The target was GlmU from Ahrensiaceae, a bifunctional bacterial enzyme that makes a sugar nucleotide used in building the cell wall. The sequence used may represent only one of its domains.

Target sequence: MIGAIVLAAGRSTRFGEENKLLAEWGGKPLVRHVVDAALASQLDRVVVVTGHEPELVEAALQEGIATIQNYEFREGMAGSIRAGSYRLQGHMHVMVLLGDMPLVTSQHIDRMIAAFDGERIVAATCDGEIGNPVLFPKTQFAPLKCLDGDRGARSLMSENSTITVEIGQAAARDFDTQDELIAHSTGPNTS

The starting binder was a 65-residue helical miniprotein: SNERKAKSLATQLVIAANDYIELRGQGYNVKPIGRAIRTNIEHIEELIEKGYRELVIEFIEEAAQ

This is the structural model for those sequences.
């Protein structure tokens, strides 16, 4: 079984005073795009990890979706992955997705699942460069809980054999500023 | 709600405490888990100041079963 942890706990200071995950993009909140893609995929469970403004982020999501608040949200990505793991059953395989990467589709996720052999990490790439999402085998569940800061997950990839799946700009494109959001305001169809 | 927050914090505290013990015994660096426990306790203290002490204790006992 493969569970998704969608990271929605942070707030980009470069997006001004607004939470970028709540900004409308393509007719719905930015965070909704990757969550909808995860829900439409072959993933067995989806958990959204909140932190800053948890009630507002939850209101942007489909009713009934599993959420958990990371109270360490200011300490980087590792705390969010750890909190998300508390809502997953047992030693599931874990896909980590970022809530600010709206170009990831259910077809991208399904291709990563299809490439997964149950043992190796599967990483999405853009032009051969590793980005997100990343699918971790259940044997990495304990190391995931012990990550620190933003860089720890990539150390697991350097220590282990990794399968790559090219998904183009979806693996690399996050929206960190209002200028980037405005430049792509027509939504995920790249129109 | 503060009740939902109390349940979430209590559950996370108990799970993190169990993880700390288990993973330390397996040789992992558990400092990040220790920091998570401390942060959860700080938020629990805020709920206690708001009058949710009995509810928090109830949820901790529930999660520890």
């Amino acid at each position: 079984m493969i569970g998704a942890i969608v990271l929605a706990a942070g707030r980009s200071t470069r997006f001004g005073e607004e939470n970028k995950l709540l900004a409308e993009w393509g007719g719905k909140p930015l965070v909704r795009h990757v969550v909808d893609a995860a829900l439409a995929s072959q993933l067995d469970r989806v958990v959204v990890v909140t932190g800053h403004e948890p009630e507002l982020v939850e209101a942007a999501l489909q009713e009934g979706i599993a959420t958990i608040q990371n109270y360490e949200f200011r300490e980087g990505m590792a705390g969010s992955i750890r909190a998300g793991s508390y809502r997953l059953q047992g030693h599931m395989h874990v896909m980590v997705l970022l809530g600010d990467m709206p170009l990831v589709t259910s077809q991208h996720i399904d291709r990563m699942i299809a490439a997964f052999d149950g043992e190796r990490i599967v990483a999405a790439t853009c032009d051969g460069e590793i980005g997100n999402p990343v699918l971790f085998p259940k044997t990495q569940f304990a190391p995931l809980k012990c990550l620190d800061g933003d860089r720890g997950a990539r150390s697991l990839m350097s220590e282990n054999s990794t399968i790559t799946v090219e998904i183009g700009q979806a693996a690399a494109r996050d929206f960190d500023t209002q200028d980037e959001l405005i430049a792509h305001s027509t939504g995920p169809n790249t129109s | 709600s503060n009740e939902r927050k109390a349940k979430s914090l209590a559950t996370q505290l108990v799970i993190a405490a169990n993880d700390y013990i288990e993973l330390r015994g397996q040789g992992y660096n558990v400092k990040p888990i220790g920091r998570a426990i401390r942060t959860n306790i700080e938020h629990i203290e805020e709920l206690i100041e708001k009058g949710y002490r009995e509810l928090v204790i109830e949820f901790i006992e529930e999660a520890a079963q």

All structures and binding outcomes described here were computed, and none was measured in an assay.

The site ran from target E58, through a strand and loop carrying I68, Q69, Y71 and E72, across a helix bearing R82, Y86 and R87, to the stretch from A142 to D148. The binder covered it with its first two helices and the loop between them. Each design made one or two swaps in the incumbent, the best binder up to that point.

## Design 1: H43Y

H43Y probably left predicted binding just as tight. The histidine, on binder helix 2, had rested against target Y71, and tyrosine did the same. Either ring apparently served this contact, and the starting binder remained the incumbent.

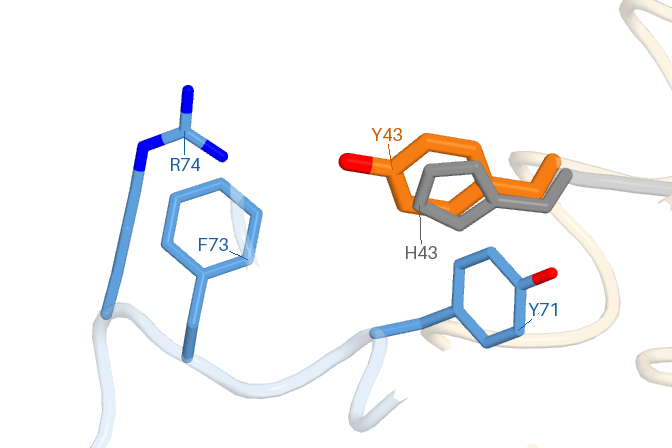
H43Y beside target Y71, F73 and R74, with the old side chain in gray, the new one in orange and target residues in blue. Here and below, any dashes link polar atoms that lie close in one sampled model; the text goes by what most predictions agree on, which may be fewer bonds.

## Design 2: V56I

Introducing V56I left modelled binding essentially intact. Neither valine nor the slightly larger isoleucine made lasting contact with the target from this position on binder helix 3. The swap was not kept.

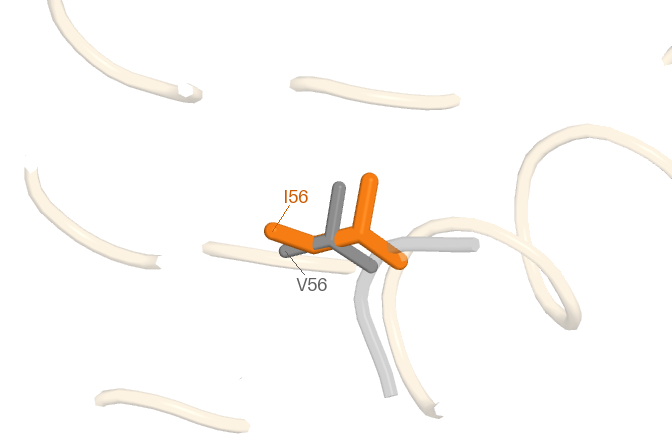
V56I, with no target residue near enough to be drawn.

## Design 3: K5E and A36G

The K5E, A36G variant seemed, in the prediction, to bind far less strongly than the incumbent. Binder K5, on helix 1, had lain against target Y71, while A36, on helix 2, had touched target E72 and hydrogen-bonded to it through the backbone. The variant could not be placed reliably on the target. Glutamate may have been unwelcome near an acidic surface, or glycine may have loosened the helix, but the two effects could not be separated. Both swaps were dropped.

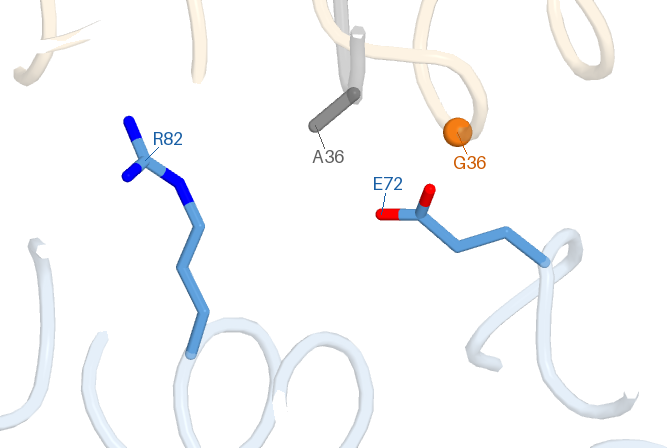
A36G near target E72 and R82.

## Design 4: Q12V and N29Q

Q12V with N29Q counted as a loss for predicted binding, and neither was kept. Binder Q12, on helix 1, had nestled among target I68, Y71 and Y86 and hydrogen-bonded to the backbone of Q69. Valine, shorter and nonpolar, reached only Y86, and the backbone bond from binder A36 to target E72 also disappeared. Binder loop position 29 merely grazed target C146 with either residue, so Q12V was the likelier cause, though it was not tried alone.

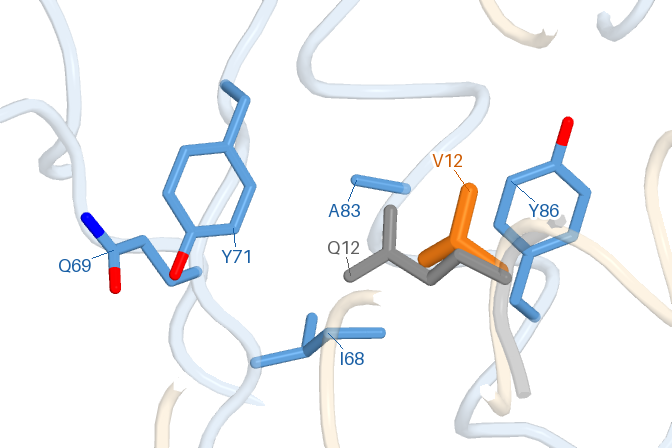
Q12V among target I68, Q69, Y71, A83 and Y86.

## Design 5: Q12Y and L23F

The Q12Y, L23F variant was expected to show weaker binding than the incumbent. Tyrosine gave up the glutamine's contacts, lying instead against target N70, E72 and G79 and hydrogen-bonding to R82. On helix 1, F23 added target A142 to the leucine's contacts with K145 and C146.

The whole binder shifted. Its R4 gained contacts with target P54 and E55, but its D19 no longer lay against K145, its Y28 left C146, and its A36 lost the bond to E72. The larger rings may not have fitted the original pose, and both were discarded.

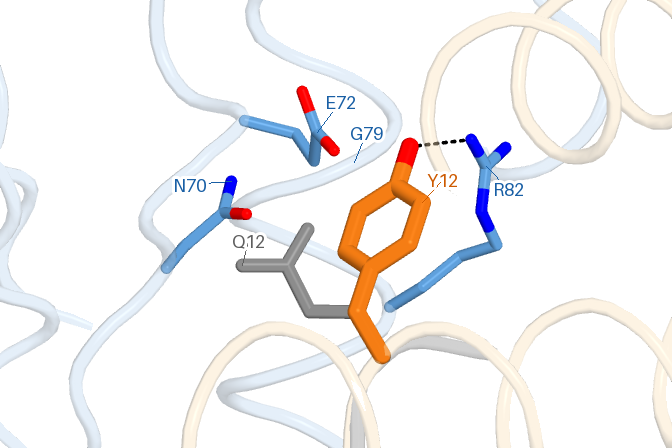
Q12Y with target N70, E72, G79 and R82, the old binder laid onto the new pose.

## Design 6: T11E

T11E probably made predicted binding tighter, and this design became the incumbent. Neither threonine nor glutamate held a steady target contact from helix 1, and the bond from binder A36 to target E72 was lost, so the contacts did not explain the gain. Glutamate favors helices more than threonine does, which may have helped.

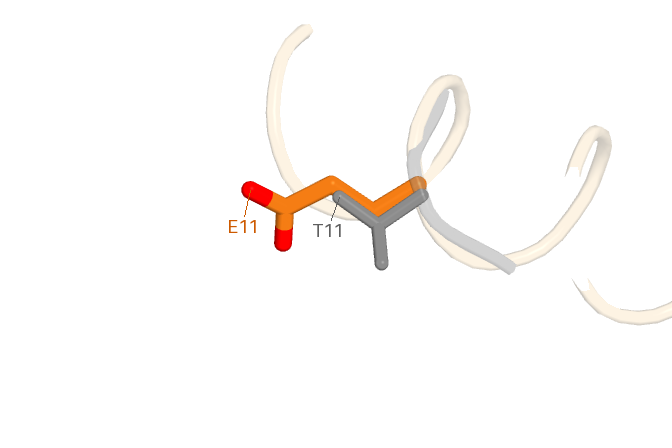
T11E, with no target residue near enough to be drawn.

## Design 7: P32M

Introducing P32M lowered computed binding. The compact proline on binder helix 2 had fitted against target C146, L147 and D148. Methionine touched only D148, and binder R35 lost its salt bridge to that residue. A long side chain seemed to hold this end of the helix less snugly, so proline stayed.

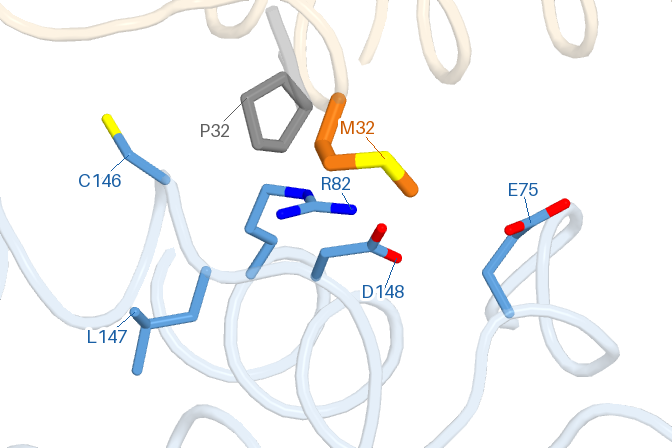
P32M near target E75, R82, C146, L147 and D148.

## Design 8: D19W

The D19W variant seemed to bind about as strongly as the incumbent in the model. Aspartate, on helix 1, had formed a salt bridge with target K145. Tryptophan instead spread across S85, Y86 and K145, while binder A16 met target Y86 and binder I33 met K145. The added packing may have just repaid the lost charge pair. The swap was not adopted.

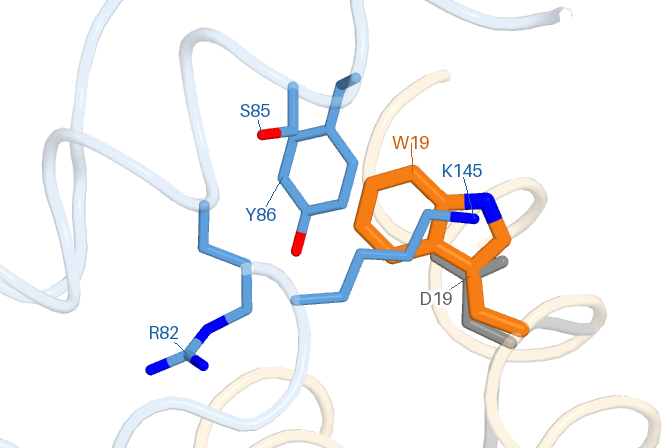
D19W beside target R82, S85, Y86 and K145.

## Design 9: L23H

L23H was a heavy loss for predicted binding and was dropped. In the incumbent, binder L23 had leaned on target K145, whereas histidine touched A142 and C146 as well. Touching more residues was therefore no guarantee of a better fit. A polar ring was probably a poor substitute for leucine against this patch, including the hydrocarbon stem of the lysine.

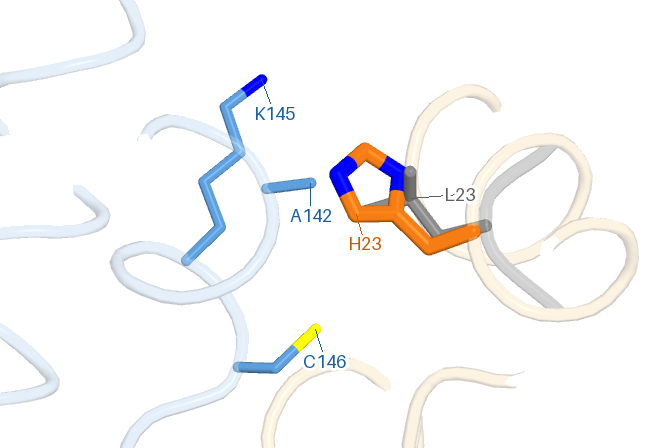
L23H against target A142, K145 and C146.

## Design 10: A17V and F59D

The A17V, F59D variant was predicted to show stronger binding than the incumbent and replaced it, with T11E retained. Neither position 17 on helix 1 nor position 59 on helix 3 held a lasting target contact, before or after. Any benefit presumably arose within the binder's own fold, and it could not be assigned to either swap.

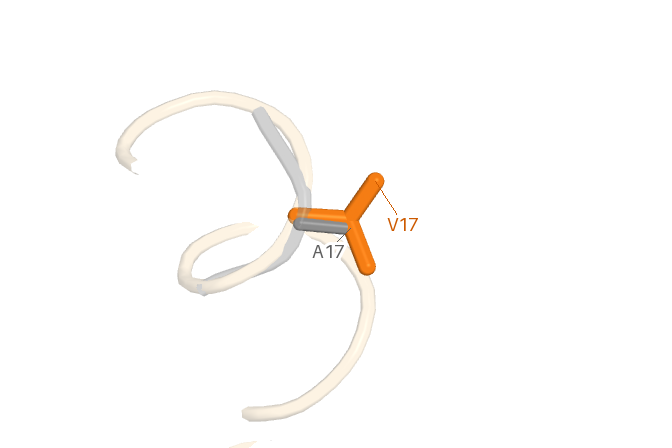
A17V, with no target residue near enough to be drawn.

## Design 11: P32L

P32L probably left modelled binding far weaker. Leucine kept target L147 and D148 but lost the proline's contact with C146. Along helix 2, binder T39 took over from A36 in touching target E72. As with methionine, extra bulk seemed to disturb the seating of the helix, and proline was retained.

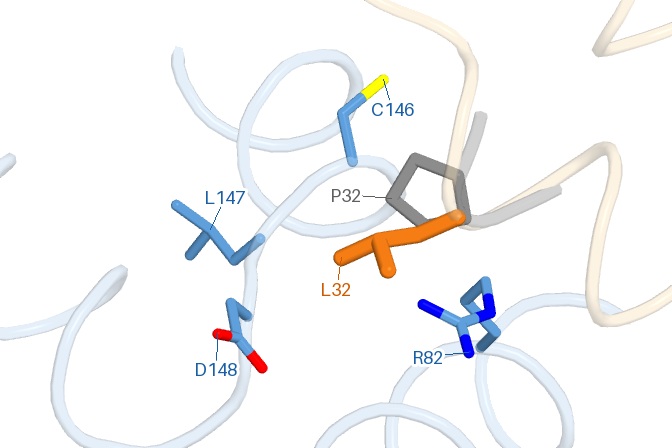
P32L near target R82, C146, L147 and D148.

## Design 12: S8M

Introducing S8M sharply lowered predicted binding, and it was not kept. Serine, on binder helix 1, had only brushed target Y71. Methionine extended toward T67, I68, Q69, Y71 and R87 without settling firmly against any of them. The likely reading was that the helix lay too close to the target here to accommodate a long side chain.

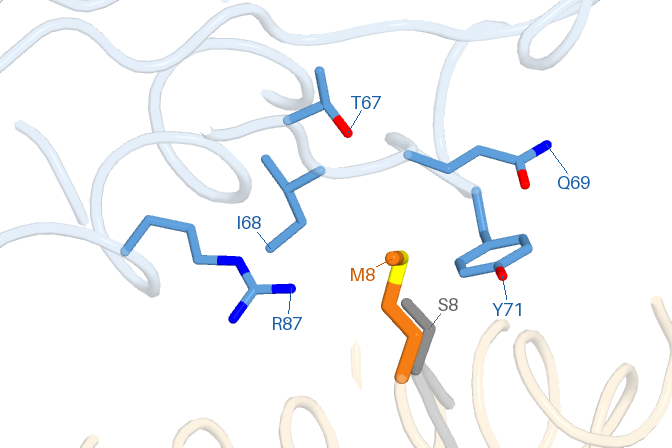
S8M near target T67, I68, Q69, Y71 and R87.

## Design 13: N40Y

The N40Y variant appeared to bind more strongly than the incumbent in the prediction, and it took over. Asparagine, on helix 2, had made no steady target contact. Tyrosine reached target Y71 and Y86 and hydrogen-bonded to E72 and Y86, its ring and hydroxyl apparently suiting a patch that was both aromatic and polar. On helix 1, binder S8 now settled against target Y71, and the E11 introduced earlier formed a salt bridge with target R87.

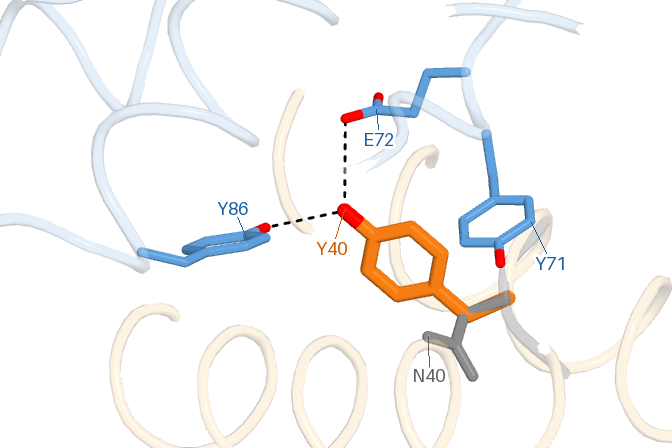
N40Y among target Y71, E72 and Y86.

## Design 14: P32S

P32S counted as neutral for computed binding. In place of the proline's packing, serine hydrogen-bonded to target R82 and to the backbone of C146 and L147. Binder I33 gained contact with target K145, while binder S8 lost Y71. Set beside methionine and leucine, this suggested that position 32 needed to be small but could be polar. The incumbent kept its proline.

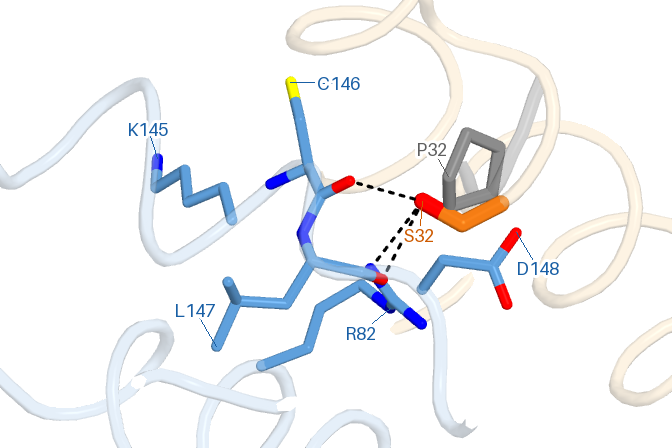
P32S near target R82, K145, C146, L147 and D148.

## Design 15: K5L and H43Y

The K5L, H43Y variant was expected to bind on a par with the incumbent. Both positions still lay against target Y71, suggesting that lysine's charge was not essential to that contact. Binder S8 gained a hydrogen bond to Y71 and binder T39 also touched the ring, but binder Y40 lost its bond to target E72 and its packing against Y86. These changes may have cancelled, and neither swap was carried forward.

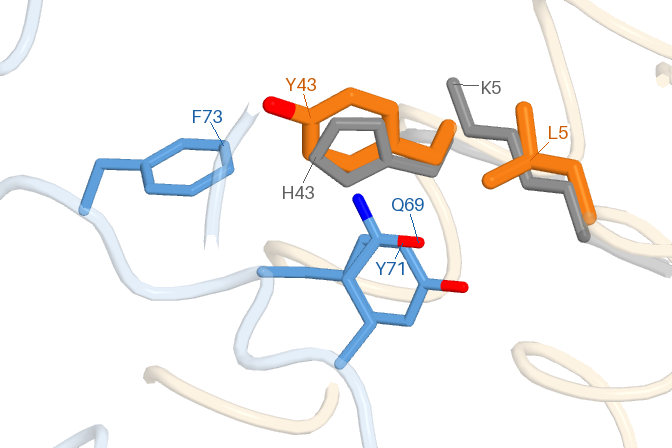
H43Y and K5L around target Q69, Y71 and F73.

## Design 16: L9F and L23S

L9F with L23S probably weakened predicted binding a great deal, and both were dropped. On helix 1, F9 met target Y71 as leucine had, although binder K5 lost that contact and S8 gained a hydrogen bond there. Binder L23 had covered target A142 and K145, whereas serine only skimmed A142 and C146. Losing that nonpolar cover fitted the result with L23H, but L9F may have contributed.

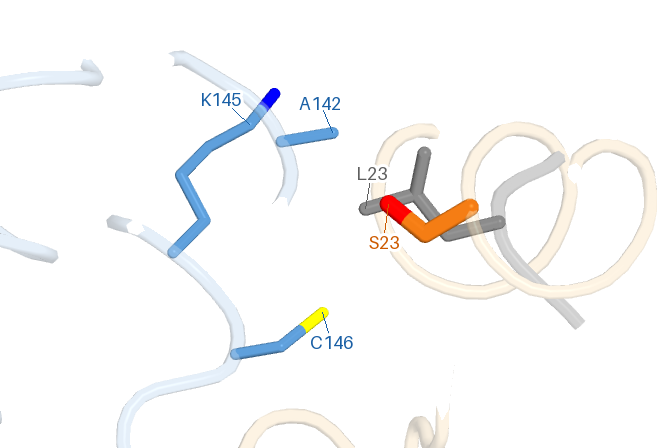
L23S near target A142, K145 and C146.

## Design 17: Y28F and Y40D

Introducing Y28F and Y40D greatly reduced modelled binding, and neither was kept. In the binder's loop, phenylalanine preserved the tyrosine's contacts with target A142, P143 and C146. Aspartate at position 40 lost the hydrogen bonds to target E72 and Y86 and scarcely reached Y71. Binder T39 gained target Y71, while L23 lost A142. Y40D was the likelier cause, since it removed a useful ring and put a negative charge near E72, though the pairing left this unproven.

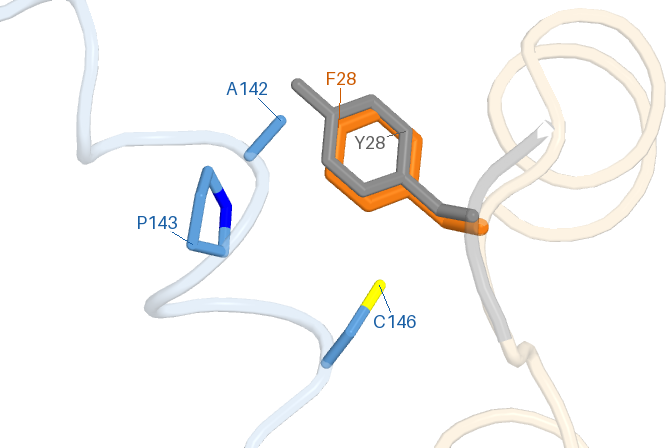
Y28F against target A142, P143 and C146.

## Design 18: K5R and A36S

The K5R, A36S variant seemed to bind less strongly than the incumbent in the model. Arginine made only glancing contact with target Y71, where lysine had rested. Serine replaced the alanine's packing with hydrogen bonds to target E72 and R82, and binder T39 gained Y71. However, binder Y40 lost its own bond to E72, and R35 lost a salt bridge with target E75. Serine may have competed with Y40 for the same partner, although neither swap was isolated. Both were dropped.

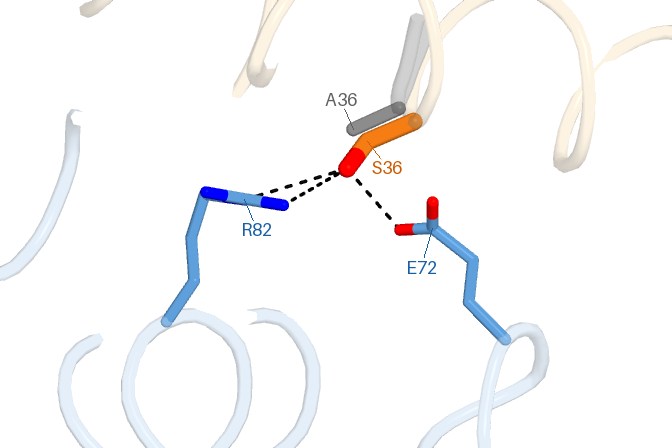
A36S near target E72 and R82.

## The final binder

The best overall was design 13, which carried T11E, A17V, F59D and N40Y. It was predicted to bind far better than the starting binder, and its interface was modelled with confidence.

Final sequence: SNERKAKSLAEQLVIAVNDYIELRGQGYNVKPIGRAIRTYIEHIEELIEKGYRELVIEDIEEAAQ

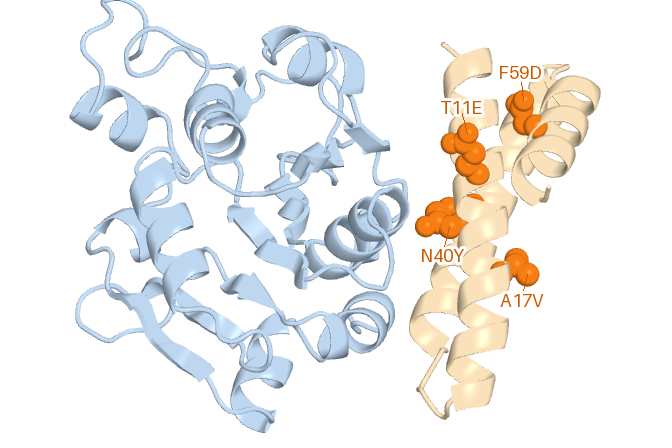
The final complex, with the target in pale blue, the binder in pale orange and side chains that differ from the start as orange spheres.

## What the target favored

The predictions favored a binder that surrounded target Y71, using K5, S8, L9, Q12, Y40 and H43. Tyrosine at binder position 40 linked that ring with target E72 and Y86. Glutamine at 12 offered both packing and a hydrogen bond to the target backbone, and I15 added cover over Y86. Toward target A142 to D148, the predictions favored leucine at binder position 23, a small residue such as proline or serine at 32, and retention of the ring at 28.

Complementary charges bordered these contacts: binder R4 paired with target E55 and E58, E11 with R87, D19 with K145, and R35 with E75 and D148. Tryptophan was tolerated at binder position 19, as were leucine at 5 and tyrosine at 43. Positions away from the interface also mattered, as the A17V and F59D pair showed.

The predictions disfavored long or bulky aliphatic side chains at binder positions 8 and 32, and histidine at 23. Less certainly, because the swaps came in pairs, they argued against replacing Q12 or A36, serine or phenylalanine at 23, and acidic residues at 5 or 40.